# A helical minibinder against a bacterial Clan AA aspartic protease

The starting design was an 89-residue minibinder that laid its first two helices across a patch of strands and loops on its target, a bacterial Clan AA aspartic protease. All structures and binding outcomes here were computed predictions, not measurements.

Target: MQGIIDKNLVPKIQGVFVVGRKNWIPLDTVLDTGFNDEFCLPRKYFDECDLRFVGTDKYVLANGATVTEAIYLGTIVIDNTLLTALVSLTDDHKALIGTRLLDGKIATLDFKTYEVIVEE

Starting design: MKEVIYLLKVVYNHVKKHKKLSEYESENIKLLTSILLEKYMDYANDPEEVKEDIKRLEELLDKKEYKKLREFLREVVKRVIKEYEEKNQ

The predicted pose of the binder on its target:
């Protein structure tokens, strides 16, 4: 995977798409080391995509409340690869690549050159 | 059109790497590849040949003929690249 660190110091991965029912959708995608799942998709694309519900995930917020999150299968293009990913949804406009997709790889965030590189 | 060619190569490489496809993978490869070929049809030398390619793609995926699917996609990608290069020389 390859990308840039943008003007707001946000690491981005380039060339990421989600496969829709009638199109393929380029995604503004953040490499987020604080996101510990696979992929997070902006909810606005949900109706355009053939996402298959596969279950829920549950976590507890700091105030003790529980959050139940729907998990889907989705088809993502990333790093010249077609990937069937576990996808959650966000109200943000940016997609996230999580650490579960980085596992076993070397991620370099170079804040001198503003480059992002993920290597096997 | 560069993006269409790129994504067709991505699909071909996936089918080349994997001996079998799950049901979900097969459905999404059918969707994506059909969309890509429909976009290519507006550009192609022979749009009717591309229509037949879409029908053949669906048949091969439905019948789970993965060896034939790999061979078919290889030839489709070769033709698409050749036609694109001829028009952009």
């Amino acid at each position: 995977m390859q990308g840039i660190i943008d003007k707001n110091l946000v690491p981005k991965i380039q060339g990421v798409f989600v496969v829709g029912r009638k199109n393929w959708i380029p995604l503004d995608t953040v490499l987020d080391t604080g996101f510990n799942d696979e992929f997070c998709l902006p909810r606005k694309y949900f109706d355009e995509c053939d996402l298959r519900f596969v279950g829920t995930d549950k976590y507890v917020l700091a105030n003790g409340a529980t959050v139940t999150e729907a998990i889907y299968l989705g088809t993502i293009v990333i790093d010249n690869t077609l990937l069937t990913a576990l996808v959650s949804l966000t109200d943000d406009h940016k997609a996230l690549i999580g650490t579960r997709l980085l596992d076993g790889k070397i991620a370099t965030l170079d804040f001198k050159t503003y480059e992002v590189i993920v290597e096997e | 059109m560069k993006e269409v060619i790129y994504l067709l190569k991505v699909v071909y490489n996936h089918v080349k790497k994997h001996k079998k496809l799950s049901e979900y993978e097969s459905e999404n490869i059918k969707l994506l590849t059909s969309i890509l070929l429909e976009k290519y049809m507006d550009y192609a030398n022979d749009p009717e040949e591309v229509k037949e390619d879409i029908k053949r793609l669906e048949e091969l995926l439905d019948k789970k003929e993965y060896k034939k699917l790999r061979e078919f996609l290889r030839e489709v990608v070769k033709r698409v690249i050749k036609e694109y290069e001829e028009k952009n020389q």

From binder helix 1, E3, V4 and L7 lay against target W24, while Y6, V10 and H14 met the target's N80 to L82 stretch. Helix 2 ran from target R52, contacted by binder E23, Y24 and E27, back to target W24, contacted by binder I35, L36 and K39. Each mutant was made from and compared with the best design so far, called the parent.

## E3->M

The E3->M mutant's predicted affinity was about maintained, and the parent stayed. Methionine packed against target F17 and W24 as glutamate had, but the hydrogen bond to W24 went, as did binder V4's contact with that ring. The bond seemed dispensable so long as position 3 still covered the aromatics.

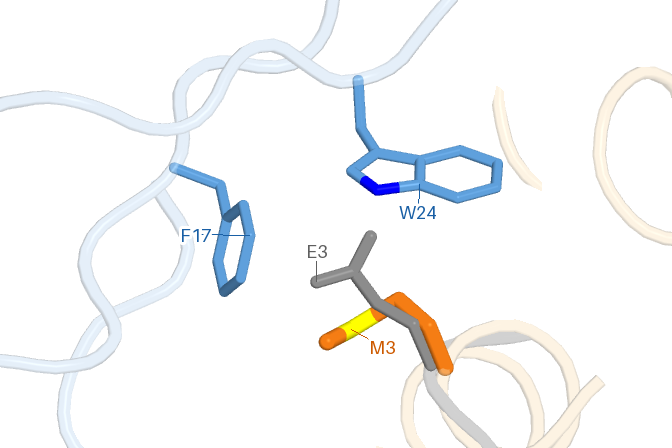
Binder E3->M beside target F17 and W24, with the old side chain gray, the new one orange and target residues blue. Here and below, any dashes link polar atoms that lie close in one sampled model; the text goes by what most predictions agree on, which may be fewer bonds.

## E3->A

Put simply, E3->A was predicted to make the binder stick far less tightly. Alanine made no lasting contact with target F17, W24 or anything else. Set beside methionine, this suggested that the long side chain's packing mattered more than its charge.

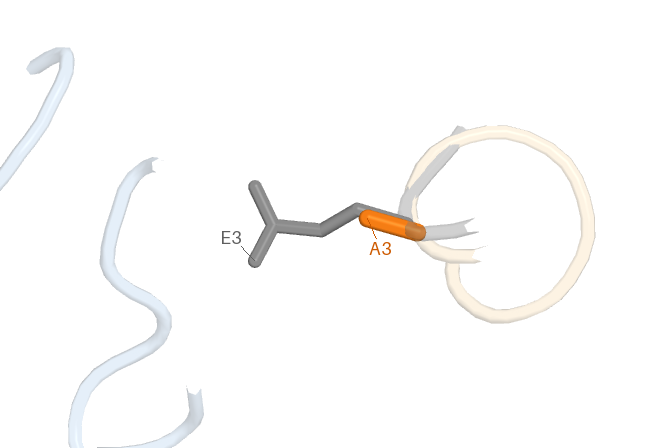
Binder E3->A, with the parent overlaid on the mutant's pose and no target residue near enough to draw.

## E3->W

According to the prediction, E3->W made the binder far worse at holding the target. No reliable bound pose emerged, so I could not inspect new contacts. A rigid indole may not fit against target F17 and W24 where flexible glutamate and methionine did.

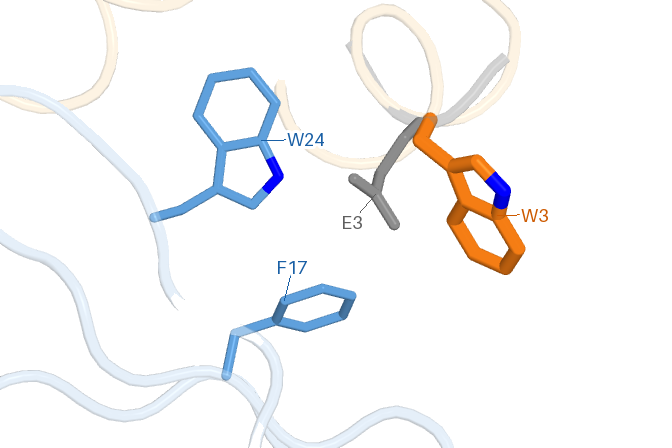
Binder E3->W overlaid on the parent's pose, beside target F17 and W24.

## H14->F + L36->I + K39->Q

H14->F + L36->I + K39->Q made for a worse predicted binder. Phenylalanine still touched target L82 but could not replace histidine's hydrogen bond to its backbone. Binder I36 and Q39 stayed on target W24. Elsewhere, binder E23, Y24 and I29 lost their respective links to target R52, D50 and L82. The missing histidine bond was a plausible cause, though not an isolated one.

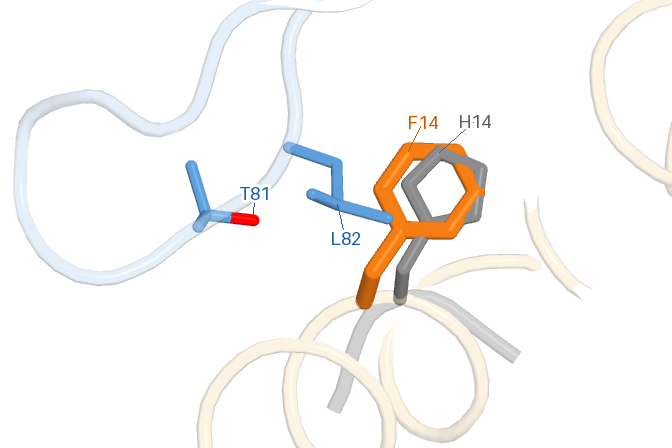
Binder H14->F beside target T81 and L82.

## V10->Y + E25->H + L36->V

With V10->Y + E25->H + L36->V, modelled binding weakened sharply, leaving no trustworthy pose. Binder V10 had nestled among target V77, N80, T81 and L82, whereas E25 only grazed target T84 and L36 leaned on target W24. I suspected crowding by tyrosine, but the other edits may have contributed.

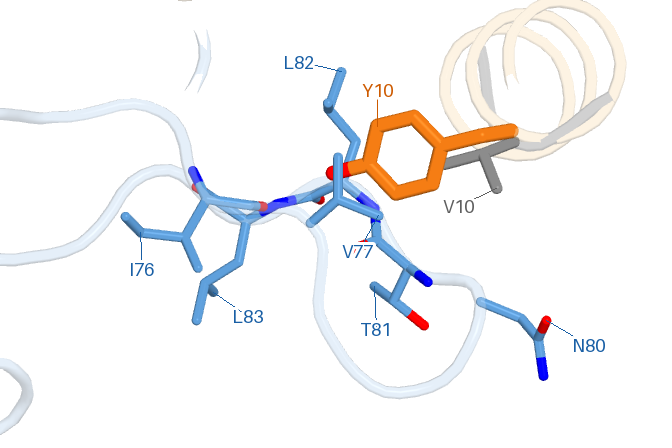
Binder V10->Y overlaid on the parent's pose, among target V77, N80, T81 and L82.

## I29->L

The I29->L mutant's predicted affinity fell steeply, and its placement became uncertain. Isoleucine had rested on target L82. Leucine is the same size but branches farther from the backbone, so shape may have mattered, although that contact hardly explained so large a loss.

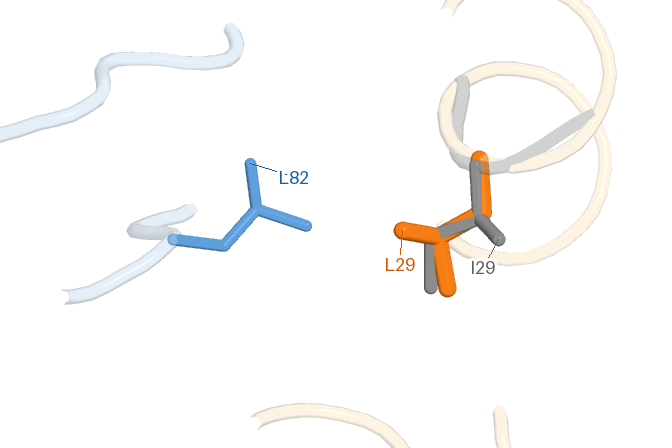
Binder I29->L overlaid on the parent's pose, beside target L82.

## L7->V + E27->S + I35->V

L7->V + E27->S + I35->V was expected to make the binder stick far less tightly, and gave no convincing complex. Binder L7 had touched target W24 and V77, and I35 the target's K22 to W24 stretch. Binder E27 had paired with target R52 while sitting near the like charge of D50. Every edit shortened a side chain, so the losses may have added up.

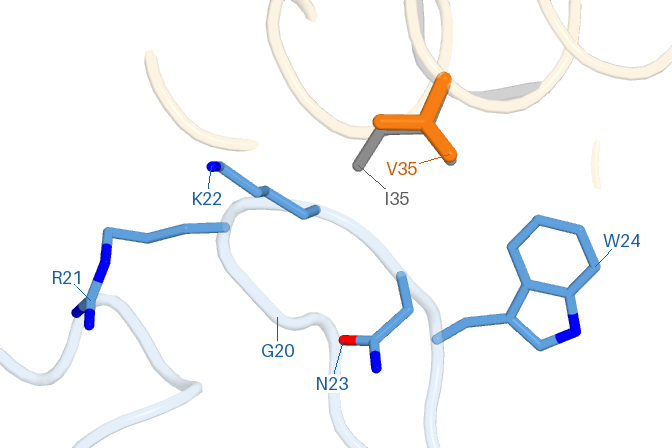
Binder I35->V overlaid on the parent's pose, along target G20 to W24.

## Y24->K

By the prediction, Y24->K left the binder much worse at holding the target, with no dependable pose. Tyrosine had lain against target R52, L73, G74 and T84 and hydrogen-bonded to the backbone of D50 and L73. Lysine removed both ring and hydroxyl, and probably brought an unwelcome positive charge beside R52.

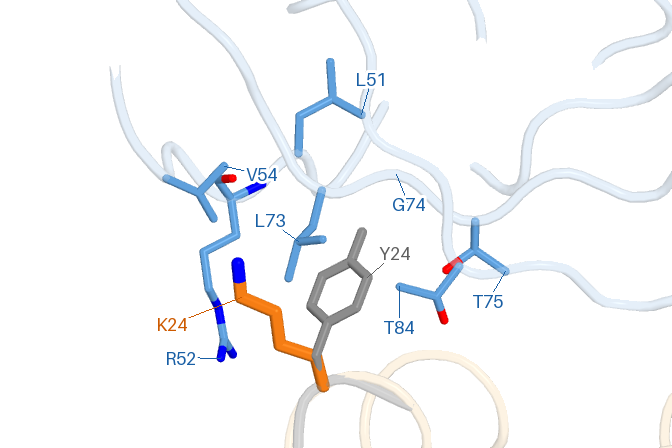
Binder Y24->K overlaid on the parent's pose, near target R52, L73, G74 and T84.

## N28->Q + L32->F + L36->I

Against the target, N28->Q + L32->F + L36->I made for a better predicted binder, which became the parent. The longer glutamine kept asparagine's packing and hydrogen bond with target T75 and also bonded to D50. Where leucine had touched only target V19, binder F32 reached V19, W24, V77 and L82, apparently filling a hydrophobic hollow. Binder I36 simply stayed on target W24. The new contacts pointed to positions 28 and 32, but no edit was tested alone.

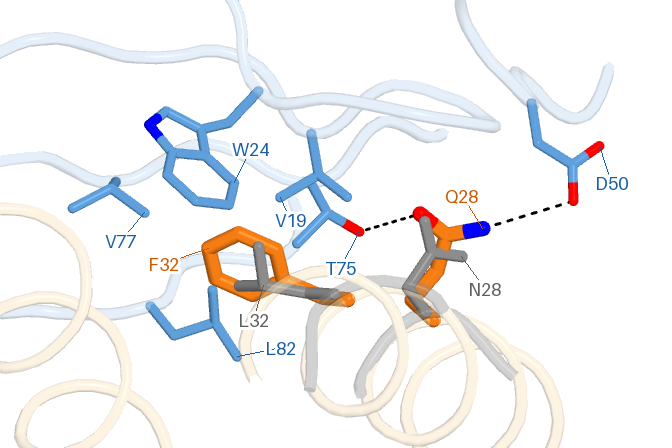
Binder L32->F and N28->Q with target V19, W24, D50, T75, V77 and L82.

## V10->F

With V10->F, computed binding weakened greatly, and the binder could not be placed reliably. Valine had sat against target N80, T81 and L82. As with the earlier tyrosine, an aromatic ring was probably too large here, and this time no other edit clouded the result.

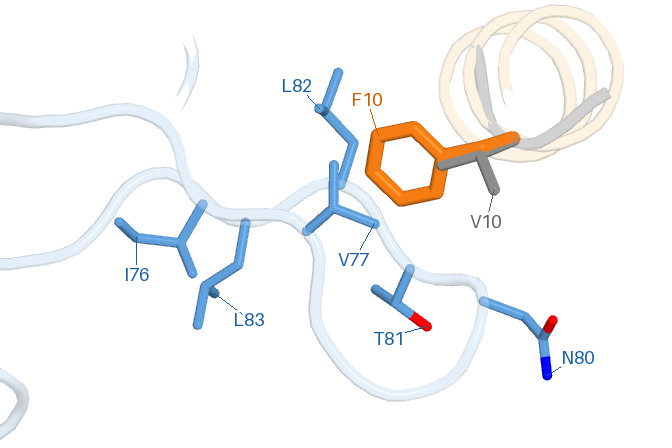
Binder V10->F overlaid on the parent's pose, among target V77, N80, T81 and L82.

## E27->S + Q28->Y + F32->I

Predicted affinity dropped heavily for E27->S + Q28->Y + F32->I, and no clear pose remained. The edits removed the charge that paired with target R52, the amide that bonded to D50 and T75, and the ring that spanned the hollow. Any of these could have been costly.

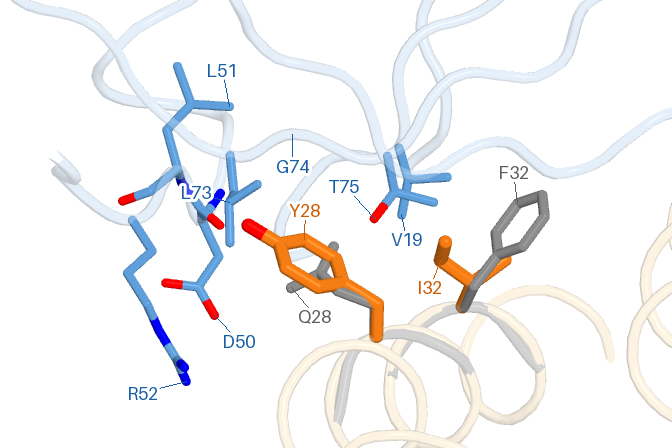
Binder Q28->Y and F32->I overlaid on the parent's pose, near target V19, D50, R52 and T75.

## Y24->K + E27->Q + F32->L

In short, Y24->K + E27->Q + F32->L was predicted to loosen the binder's grip severely, leaving its position unresolved. Lysine again replaced the tyrosine beside target R52, glutamine neutralized R52's salt-bridge partner, and position 32 reverted to the leucine that had reached only target V19. Given its earlier effect alone, Y24->K may have been enough.

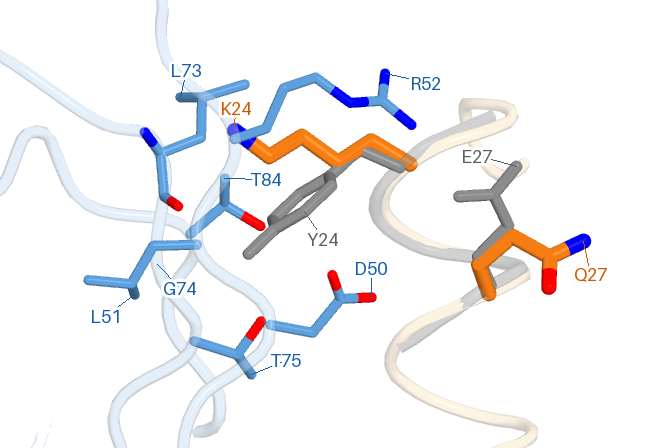
Binder Y24->K and E27->Q overlaid on the parent's pose, near target D50, R52, L73 and T84.

## Y6->Q + H14->W + F32->V

According to the prediction, Y6->Q + H14->W + F32->V made the binder far worse at holding on. Binder Q6 only brushed target N80, where tyrosine had bonded to both side chain and backbone. Binder W14 touched target L82 without histidine's backbone bond, and V32 retained only target V19. Binder Y24 also lost its bond to target D50, and I29 its contact with target L82. The damage looked spread over both helices.

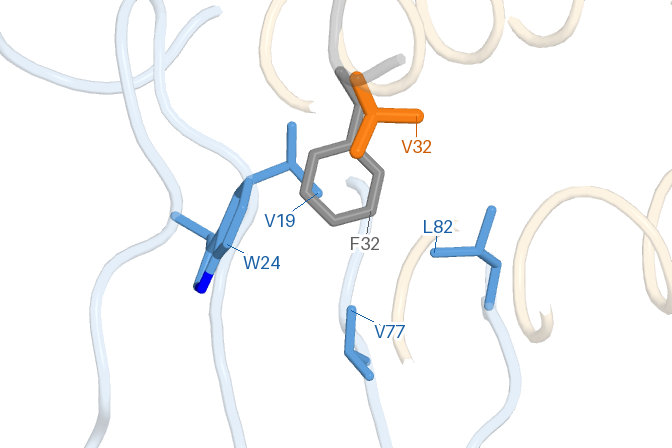
Binder F32->V with target V19, W24, V77 and L82.

## L7->Y + H14->Y + Y24->I

L7->Y + H14->Y + Y24->I made for a far worse modelled binder, without a credible pose. Tyrosines replaced the leucine against target W24 and V77 and the histidine bonded to target L82, perhaps crowding both sites. Isoleucine at binder position 24 had no hydroxyl for the backbone of target D50 and L73. I could not separate these effects.

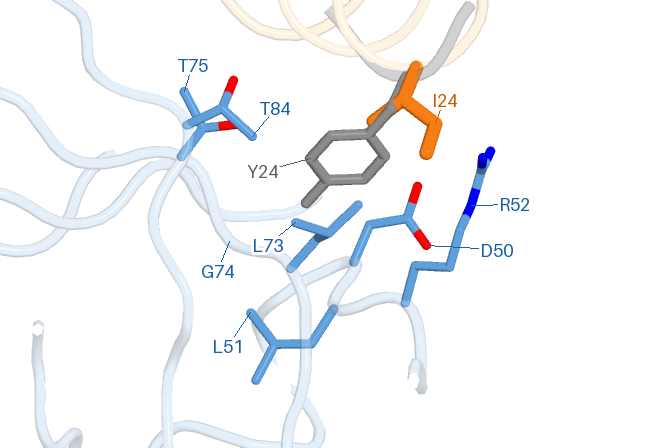
Binder Y24->I overlaid on the parent's pose, near target D50, R52, L73 and T84.

## L7->M

With L7->M, predicted binding improved, and this mutant became the parent. Methionine kept leucine's contacts with target W24 and V77 and added F17, while binder K39 gained a hydrogen bond to target N23. The longer, unbranched chain presumably reached farther across the hydrophobic surface without crowding it.

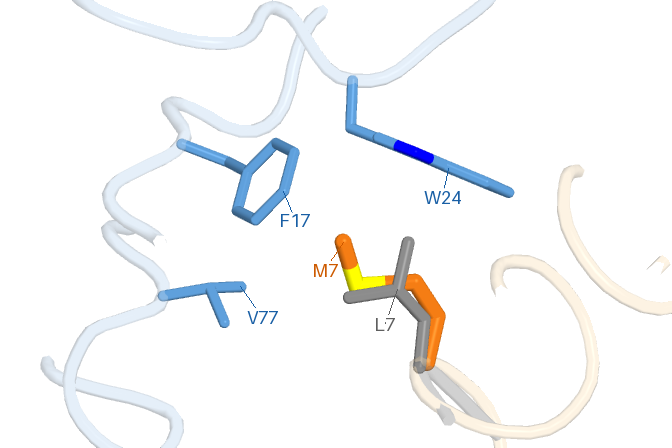
Binder L7->M with target F17, W24 and V77.

## N13->R + Y24->K + I36->V

The N13->R + Y24->K + I36->V mutant's computed affinity decreased greatly, and no firm pose was found. Binder N13 had only skimmed target N80, and I36 had rested on target W24. Losing the tyrosine against target R52, L73, G74 and T84 was again the likeliest cause, though not the only possible one.

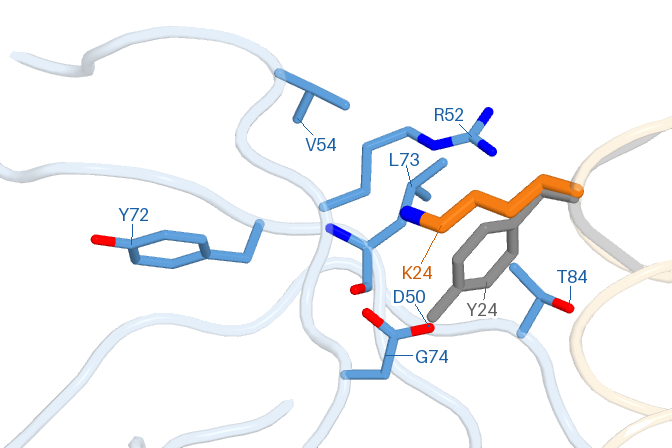
Binder Y24->K overlaid on the parent's pose, near target R52, L73, G74 and T84.

## The final design and what this target wants

The best design carried L7->M + N28->Q + L32->F + L36->I. It was predicted to bind far better than the start, with a confidently modelled interface.

Final design: MKEVIYMLKVVYNHVKKHKKLSEYESEQIKLFTSIILEKYMDYANDPEEVKEDIKRLEELLDKKEYKKLREFLREVVKRVIKEYEEKNQ

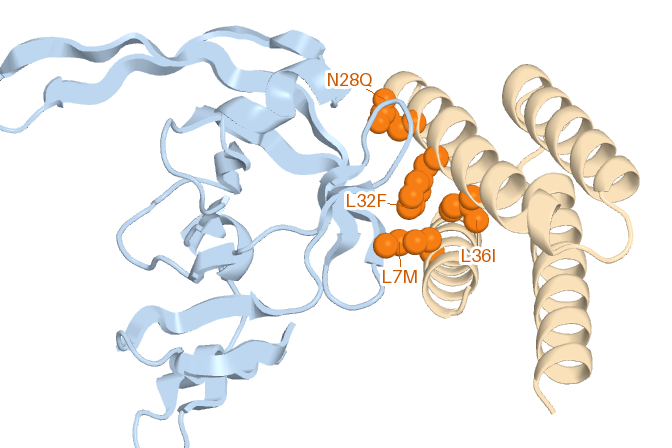
The final complex, with the target pale blue, the binder pale orange and side chains that differ from the start as orange spheres.

The predictions favored close hydrophobic coverage of target F17, V19, W24, V77 and L82. On the binder, that meant a long, flexible side chain at 3, methionine at 7, compact valine at 10 and isoleucine at 29. Phenylalanine at 32, isoleucine at 36 and glutamine at 28, which reached target D50 and T75, were favored as a set.

They also favored keeping binder Y24, whose ring and hydroxyl engaged the target around R52 and L73. The case for the polar contacts of binder Y6, H14 and E27 was less certain, since these changed only alongside other edits. The clearest things to avoid were alanine or tryptophan at 3, an aromatic ring at 10, lysine at 24 and even the seemingly mild leucine at 29.